User: An arginine on one of the target's helices meets both CDR1 and CDR3 of this nanobody. The target is an HMA domain-containing protein from the grass family, Poaceae.

Target sequence: MLQQKIVIQLSMSCDKSRSKALTLAARAAGVTSMGITGDGRDQLEVVGDGVDPVCLVSCLRKKLGHAQII

Starting nanobody: QVQLVESGGGLVQAGGSLRLSCAASGITFSDFDLGWYRQAPGKERELVAGITRSGDKAYYADSVKGRFTISRDNAKNTVYLQMNSLKPEDTAVYYCAAIDEDDDDPKYWGQGTQVTVSS

Backbone model:
């Protein structure tokens, strides 16, 4: 079983942005776990199988502004 | 009329546990993601834990991961928060929230239940 780990840098580090990022990640197809990481608490880490990282980033950008895979 | 009613809060010593419950009415419960938020005095309301409408995925604030567990029972229209290894920093009013499947922000809020963790 191949698992993907995707870390996405978010532009905002407020409680509202973290909450939205988690909610959106939880709804994404293939995602099995998600969490906030990084020293600034501004990175979304997702783990899954069959995750489309471009689609996830596009959704995050639509709702939250800047988002970038790192 | 939509109602979310929290229960299970109280005073507990550090290291202890509490189980919060939130009973929902006036919505189609299975259409909503559910979340627990908390607000300490002088701070913003913050997400603690969330669970998808099917219950297949749960997510947590980094500060509570590994200590708290969210679950839901769609047959009882109830969402739960099991809080273990409580710390004084967990002291807050805890709110149940329902998030519409088309939105990423809570649509409905409960009135809150106080959790106080003494050292």
């Amino acid at each position: 079983m191949l698992q993907q780990k995707i870390v996405i840098q978010l532009s905002m580090s407020c409680d509202k942005s973290r909450s939205k990022a988690l909610t959106l990640a939880a709804r994404a197809a293939g995602v099995t776990s998600m969490g906030i990481t990084g020293d600034g608490r501004d990175q979304l880490e997702v783990v899954g199988d069959g995750v489309d990282p471009v689609c996830l980033v596009s959704c995050l950008r639509k709702k939250l502004g800047h988002a970038q895979i790192i | 009329q939509v109602q979310l009613v929290e229960s299970g809060g109280g005073l507990v010593q550090a290291g202890g546990s509490l189980r919060l419950s939130c009973a929902a009415s006036g919505i189609t419960f299975s259409d909503f993601d559910l979340g627990w938020y908390r607000q300490a005095p002088g701070k913003e309301r913050e997400l603690v834990a969330g669970i998808t409408r099917s219950g297949d995925k749960a997510y947590y604030a980094d500060s509570v991961k590994g200590r708290f567990t969210i679950s839901r029972d769609n047959a009882k229209n109830t969402v739960y928060l099991q809080m273990n290894s409580l710390k004084p920093e967990d002291t807050a009013v805890y709110y149940c929230a329902a998030i519409d499947e088309d939105d990423d922000d809570p649509k409905y809020w409960g009135q809150g239940t106080q959790v106080t963790v003494s050292s």

How should I read the comparisons?

Advisor: Every structure and binding outcome here is computed, with nothing measured. Numbering is sequential along each chain, without an antibody scheme, which makes that arginine R27. Each variant is compared with the reference, the best design so far.

User: Take D to E at position 103, in CDR3. The backbone of D103 hydrogen-bonds to target R27.

Advisor: Predicted binding is unchanged, so the starting design remains the reference. E103 keeps the bond, probably because a backbone contact depends little on side-chain length.

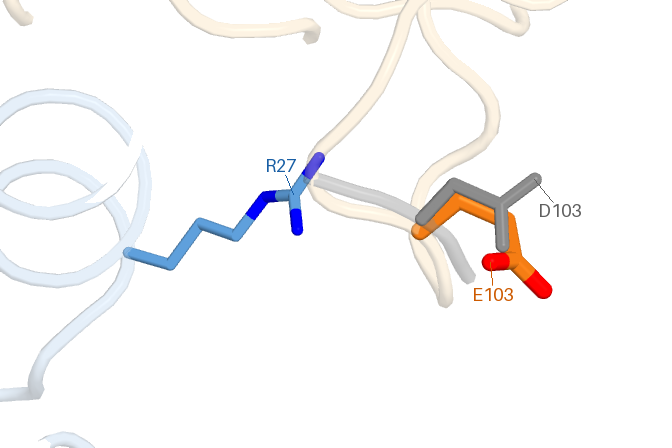
D to E at position 103 beside target R27, with the old side chain gray, the new one orange and target residues blue. Only one of the repeated predictions is pictured each time, with dashes for its possible hydrogen bonds; the text goes by what most predictions agree on, which may be fewer bonds.

User: What about A to S at 58, Y to I at 59, D to E at 100 and D to E at 105 together? In CDR2, A58 grazes target M34, while Y59 lies against L22, T23, A26 and M34 and hydrogen-bonds to T23. In CDR3, D100's backbone bonds to target R27 and D105 pairs with K20.

Advisor: This variant ranks far lower, with no reliable binding pose. Losing the broad tyrosine ring is a plausible cause, but the replacements are not separated.

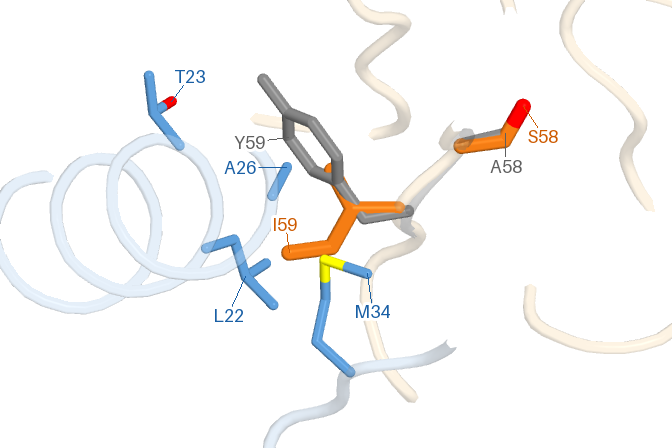
Y to I at 59 and A to S at 58, overlaid on the reference pose near target L22, T23, A26 and M34.

User: And D to Q at position 33, in CDR1? D33 forms a salt bridge with target R27.

Advisor: Predicted binding is improved, and this becomes the reference. Q33 rests against R27 and hydrogen-bonds to both it and the target's T23 backbone, though binder K57 stops packing against A26. The longer amide can both donate and accept hydrogen bonds, which seems to outweigh the lost charge pair.

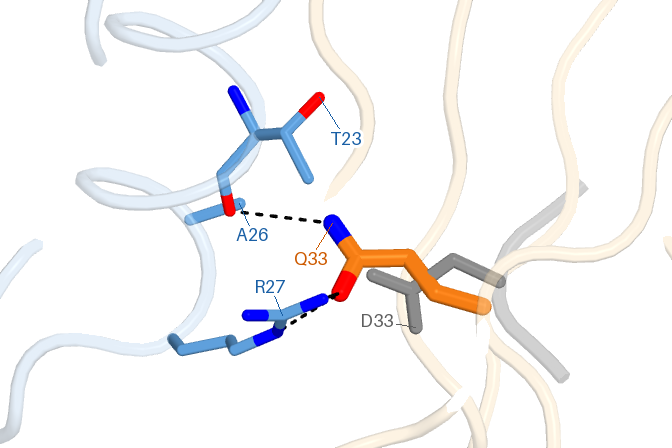
D to Q at 33, with target T23, A26 and R27.

User: How does T to N at position 52 fare? This CDR2 threonine sits against target A26.

Advisor: The calculation strongly disfavors it. N52 hardly reaches A26, and binder Q33 loses its bond to the target's T23 backbone. With these neighbors, asparagine apparently fits less well than threonine.

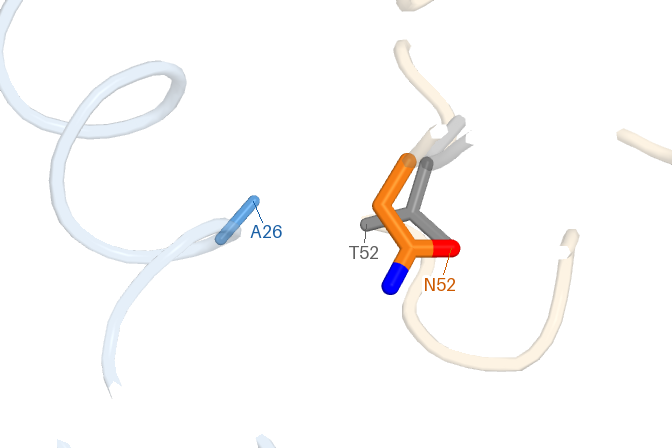
T to N at 52, beside target A26.

User: Consider a CDR3 set: I to L at 99, D to S at 102, D to E at 104 and D to F at 105. On the target, I99 touches T23, D102 brushes R27 and K63, D104 lies against K20, L24 and K63, and D105 pairs with K20.

Advisor: Predicted binding is greatly reduced, and no dependable pose emerges. The loop loses negative charge beside a basic surface and changes shape, but no single replacement can be blamed.

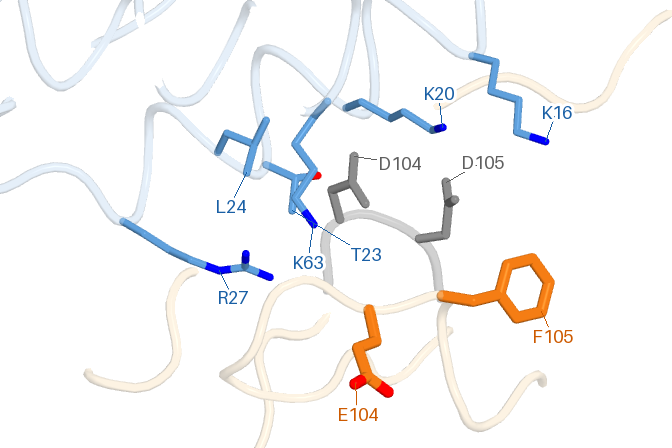
D to E at 104 and D to F at 105, overlaid on the reference pose near target K16, K20, L24 and K63.

User: What does Q to Y at position 33 do? Q33 bonds to target R27 and the T23 backbone.

Advisor: It ranks much lower, and the complex cannot be modelled with confidence. A rigid ring may be too bulky for the space against the helix.

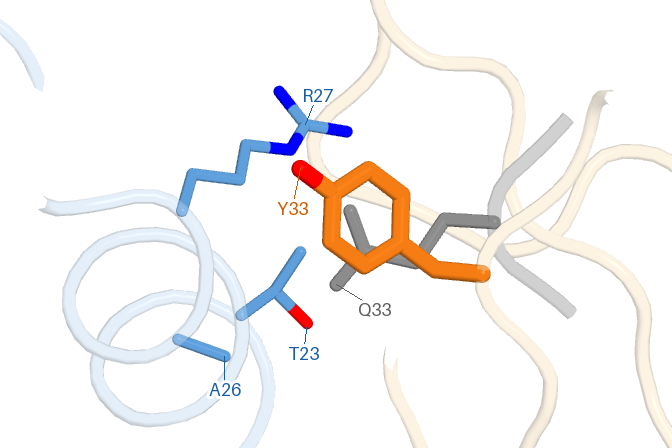
Q to Y at 33, overlaid on the reference pose with target T23, A26 and R27.

User: And Q to T at position 33, in place of that same bonding glutamine?

Advisor: This variant is predicted to bind more weakly. T33 only skims target T23 and R27, probably because it is too short. Binder L47 loses touch with target L22, and CDR3 shifts: D100 and D103 give up their backbone bonds to R27, while E101, D102 and D104 gain contacts with target R27, K63 and T23, respectively.

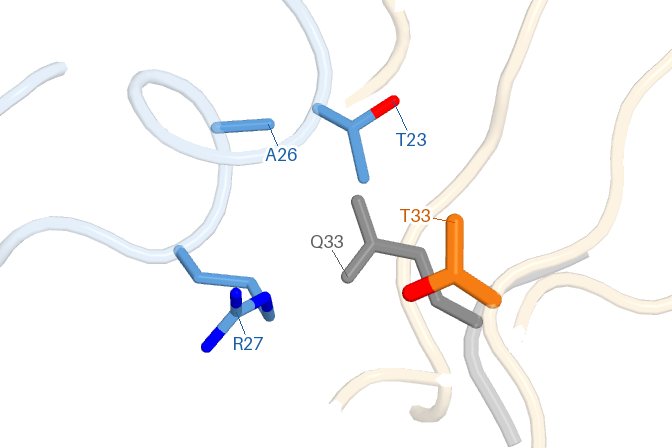
Q to T at 33, facing target T23, A26 and R27.

User: Suppose D to N at position 105, where the aspartate makes a salt bridge with target K20.

Advisor: It ranks about level, and the reference stays. N105 still lies against K20, so that charge pair looks dispensable. CDR3 shifts just as it does with T33, suggesting that the threonine's penalty arises elsewhere than in this loop.

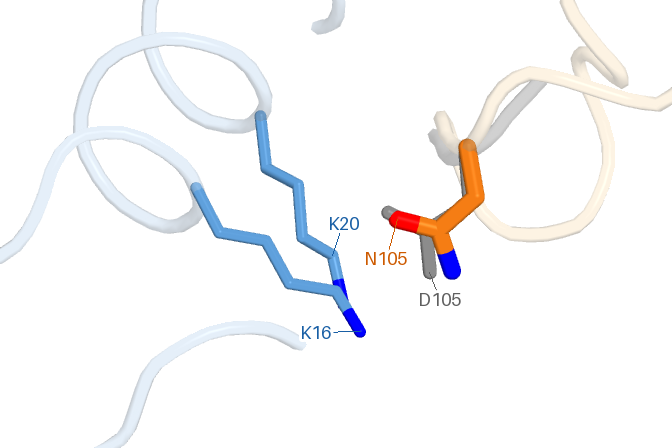
D to N at 105, near target K16 and K20.

User: What of Q to P at 33, I to V at 99, D to A at 103 and D to T at 104? Q33 bonds to target T23 and R27, I99 touches T23, D103's backbone bonds to R27, and D104 meets K20, L24 and K63.

Advisor: The combination is heavily disfavored by the calculation and yields no trustworthy pose. Proline cannot make glutamine's hydrogen bonds, and CDR3 loses acidic groups, so several causes are possible.

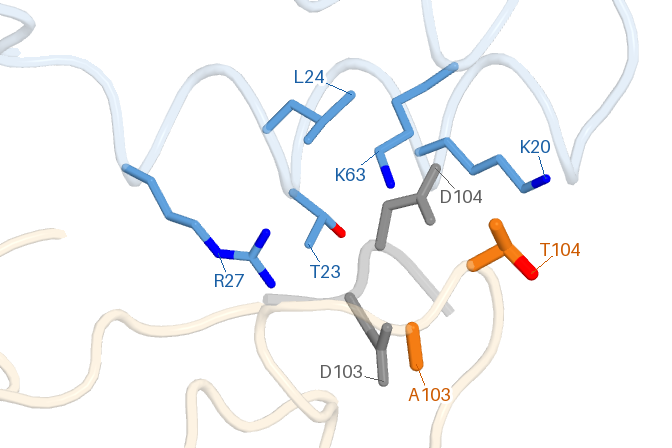
D to T at 104 and D to A at 103, overlaid on the reference pose near target K20, L24, R27 and K63.

User: Take K to W at position 57, in CDR2. K57 hydrogen-bonds to the target backbone at A26, A28 and V31.

Advisor: Predicted binding is sharply reduced, with no settled pose. Tryptophan probably cannot reproduce those bonds and may crowd the spot where the helix gives way to a loop.

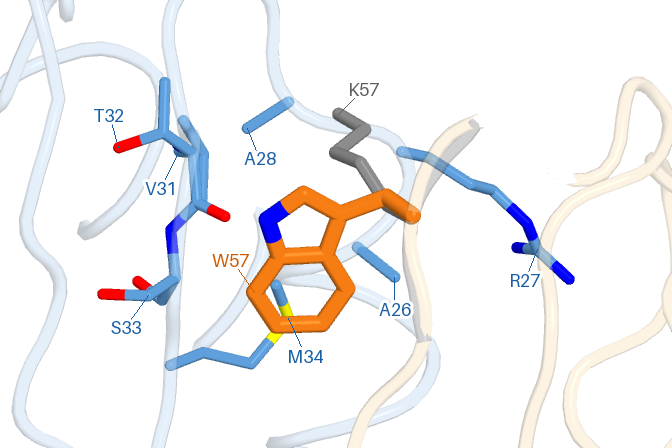
K to W at 57, overlaid on the reference pose near target A26, A28 and V31.

User: What about T to N at 52, G to Y at 55, K to M at 57 and D to S at 100? T52 sits against target A26, G55 has no lasting contact, K57 makes those bonds to the target backbone, and D100's backbone bonds to R27.

Advisor: This variant ranks higher and becomes the reference. Y55 hydrogen-bonds to the target backbone at A28, G30 and V31, while M57 lies against A26, V31 and T32. N52 touches A26 and bonds to its backbone, and S100 keeps the bond to R27. Binder L47 adds a backbone bond to target S19, and E101 settles against R27.

Tyrosine seems to take over lysine's bonding role while methionine supplies nonpolar contact, though no replacement can be credited individually. N52 is disfavored alone, so its value appears to depend on its neighbors.

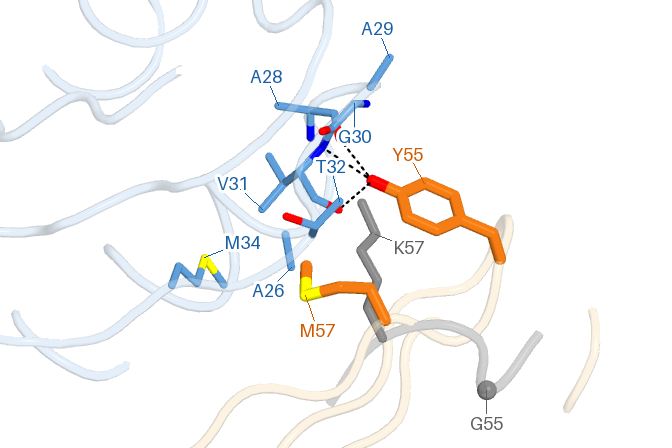
K to M at 57 and G to Y at 55, with target A26, A28, G30, V31 and T32.

User: And Y to N at position 59? The ring covers target L22, T23, A26 and M34.

Advisor: It ranks far below the reference and lacks a convincing pose. Small, polar asparagine probably cannot cover this largely nonpolar patch, a reading consistent with the earlier variant carrying I59.

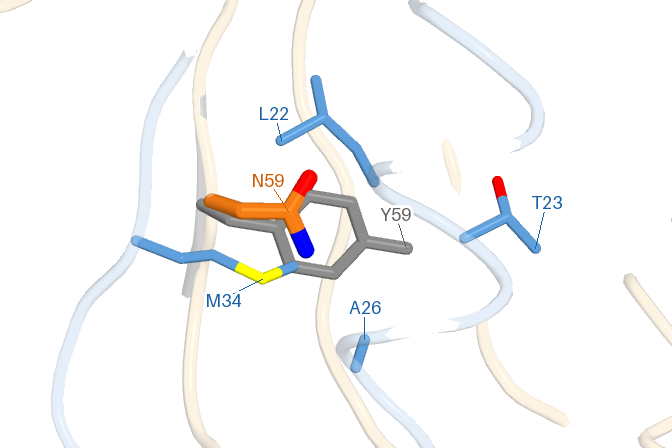
Y to N at 59, overlaid on the reference pose with target L22, T23, A26 and M34.

User: How about D to E at position 104 by itself? In the current reference, D104 touches target K63.

Advisor: The variant is predicted to bind more tightly and is the new reference. E104 forms a salt bridge with K63 and also lies against target K20 and L24. The extra methylene likely brings its charge within reach. The earlier CDR3 set containing E104 may therefore suffer from its other replacements or its different background.

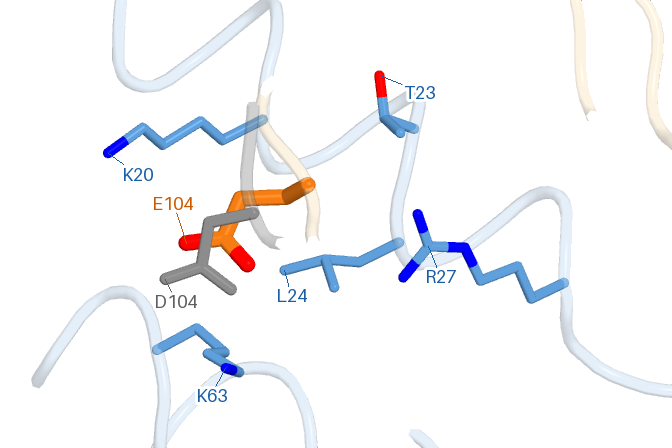
D to E at 104, among target K20, L24 and K63.

User: Consider I to Q at position 99, where isoleucine rests on target T23.

Advisor: The calculation disfavors it by a wide margin and finds no credible pose. That small contact hardly explains the drop, so isoleucine may also support the shape of CDR3. The L99 and V99 variants rank low too, but carry other changes.

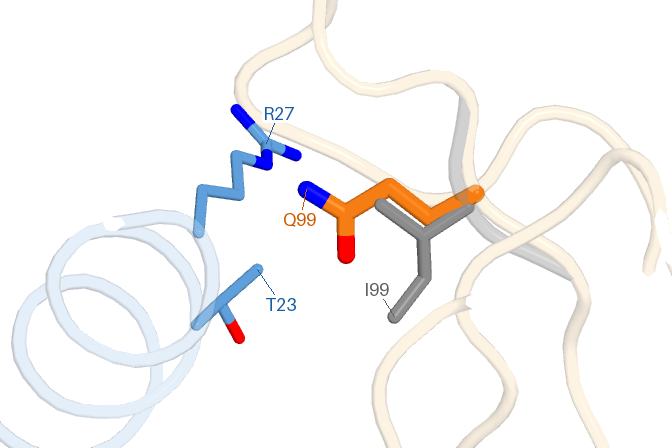
I to Q at 99, overlaid on the reference pose near target T23 and R27.

User: What happens with M to L at position 57? M57 lies across target A26, V31, T32 and M34.

Advisor: Predicted binding is much reduced. L57 keeps A26, V31 and T32 but misses M34, and binder Y55 loses both its bond and its packing with V31. This position seems to suit a long, unbranched chain such as methionine or lysine better than leucine or tryptophan.

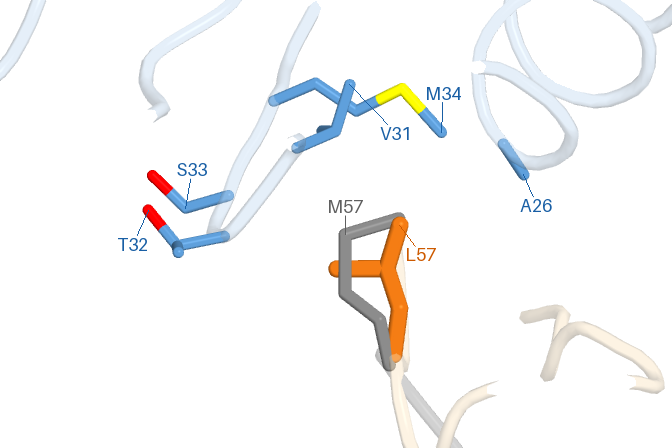
M to L at 57, with target A26, V31, T32 and M34.

User: And N to K at position 52? N52 touches target A26 and bonds to its backbone.

Advisor: It ranks lower. K52 still touches A26 but loses the bond, and binder Y55 no longer packs against target V31. The longer chain may disturb the arrangement of CDR2.

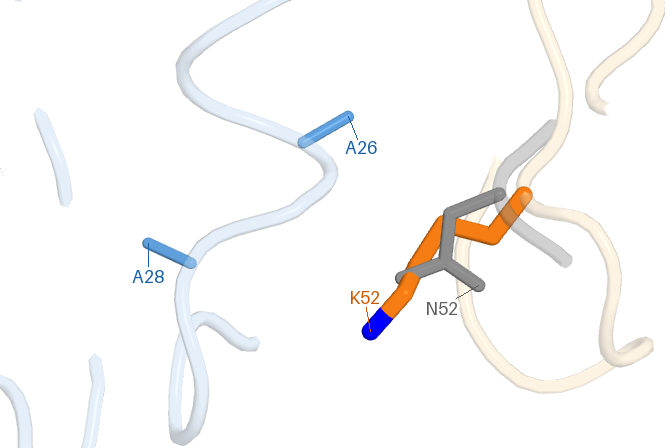
N to K at 52, near target A26 and A28.

User: Which design is best overall?

Advisor: The reference carrying Q33, N52, Y55, M57, S100 and E104. It ranks far above the start, with a confidently predicted interface.

Final sequence: QVQLVESGGGLVQAGGSLRLSCAASGITFSDFQLGWYRQAPGKERELVAGINRSYDMAYYADSVKGRFTISRDNAKNTVYLQMNSLKPEDTAVYYCAAISEDDEDPKYWGQGTQVTVSS

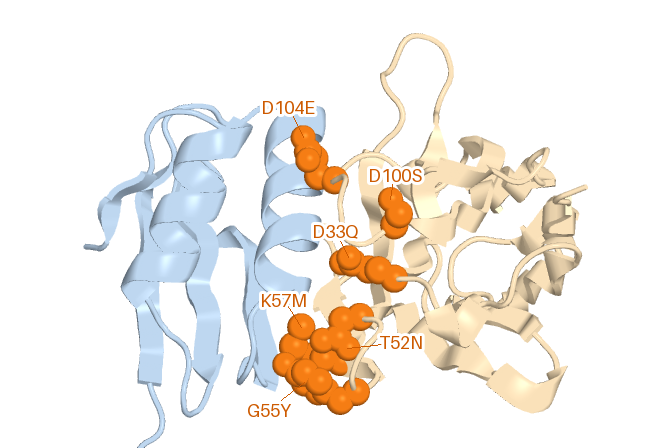
The whole final complex, with the target pale blue, the binder pale orange and side chains that differ from the start as orange spheres.

User: What does this target want from a binder?

Advisor: The predictions favor surrounding target R27 with hydrogen bonds, from glutamine at binder position 33 and from the CDR3 backbone. They favor a broad ring at 59 over target L22, T23, A26 and M34, isoleucine at 99 against T23, and glutamate at 104 reaching K63. In CDR2, N52, Y55 and M57 are favored as a group, combining bonds to the target backbone with flexible nonpolar packing. Framework L47 against target S19 and L22, and D62 paired with R41, also contribute contacts, though neither is varied.

Glutamate at 103 and asparagine at 105 appear tolerated. The predictions argue against tyrosine or threonine at 33, lysine at 52 or asparagine there without its accompanying replacements, leucine or tryptophan at 57, and small or polar substitutes for Y59 and I99.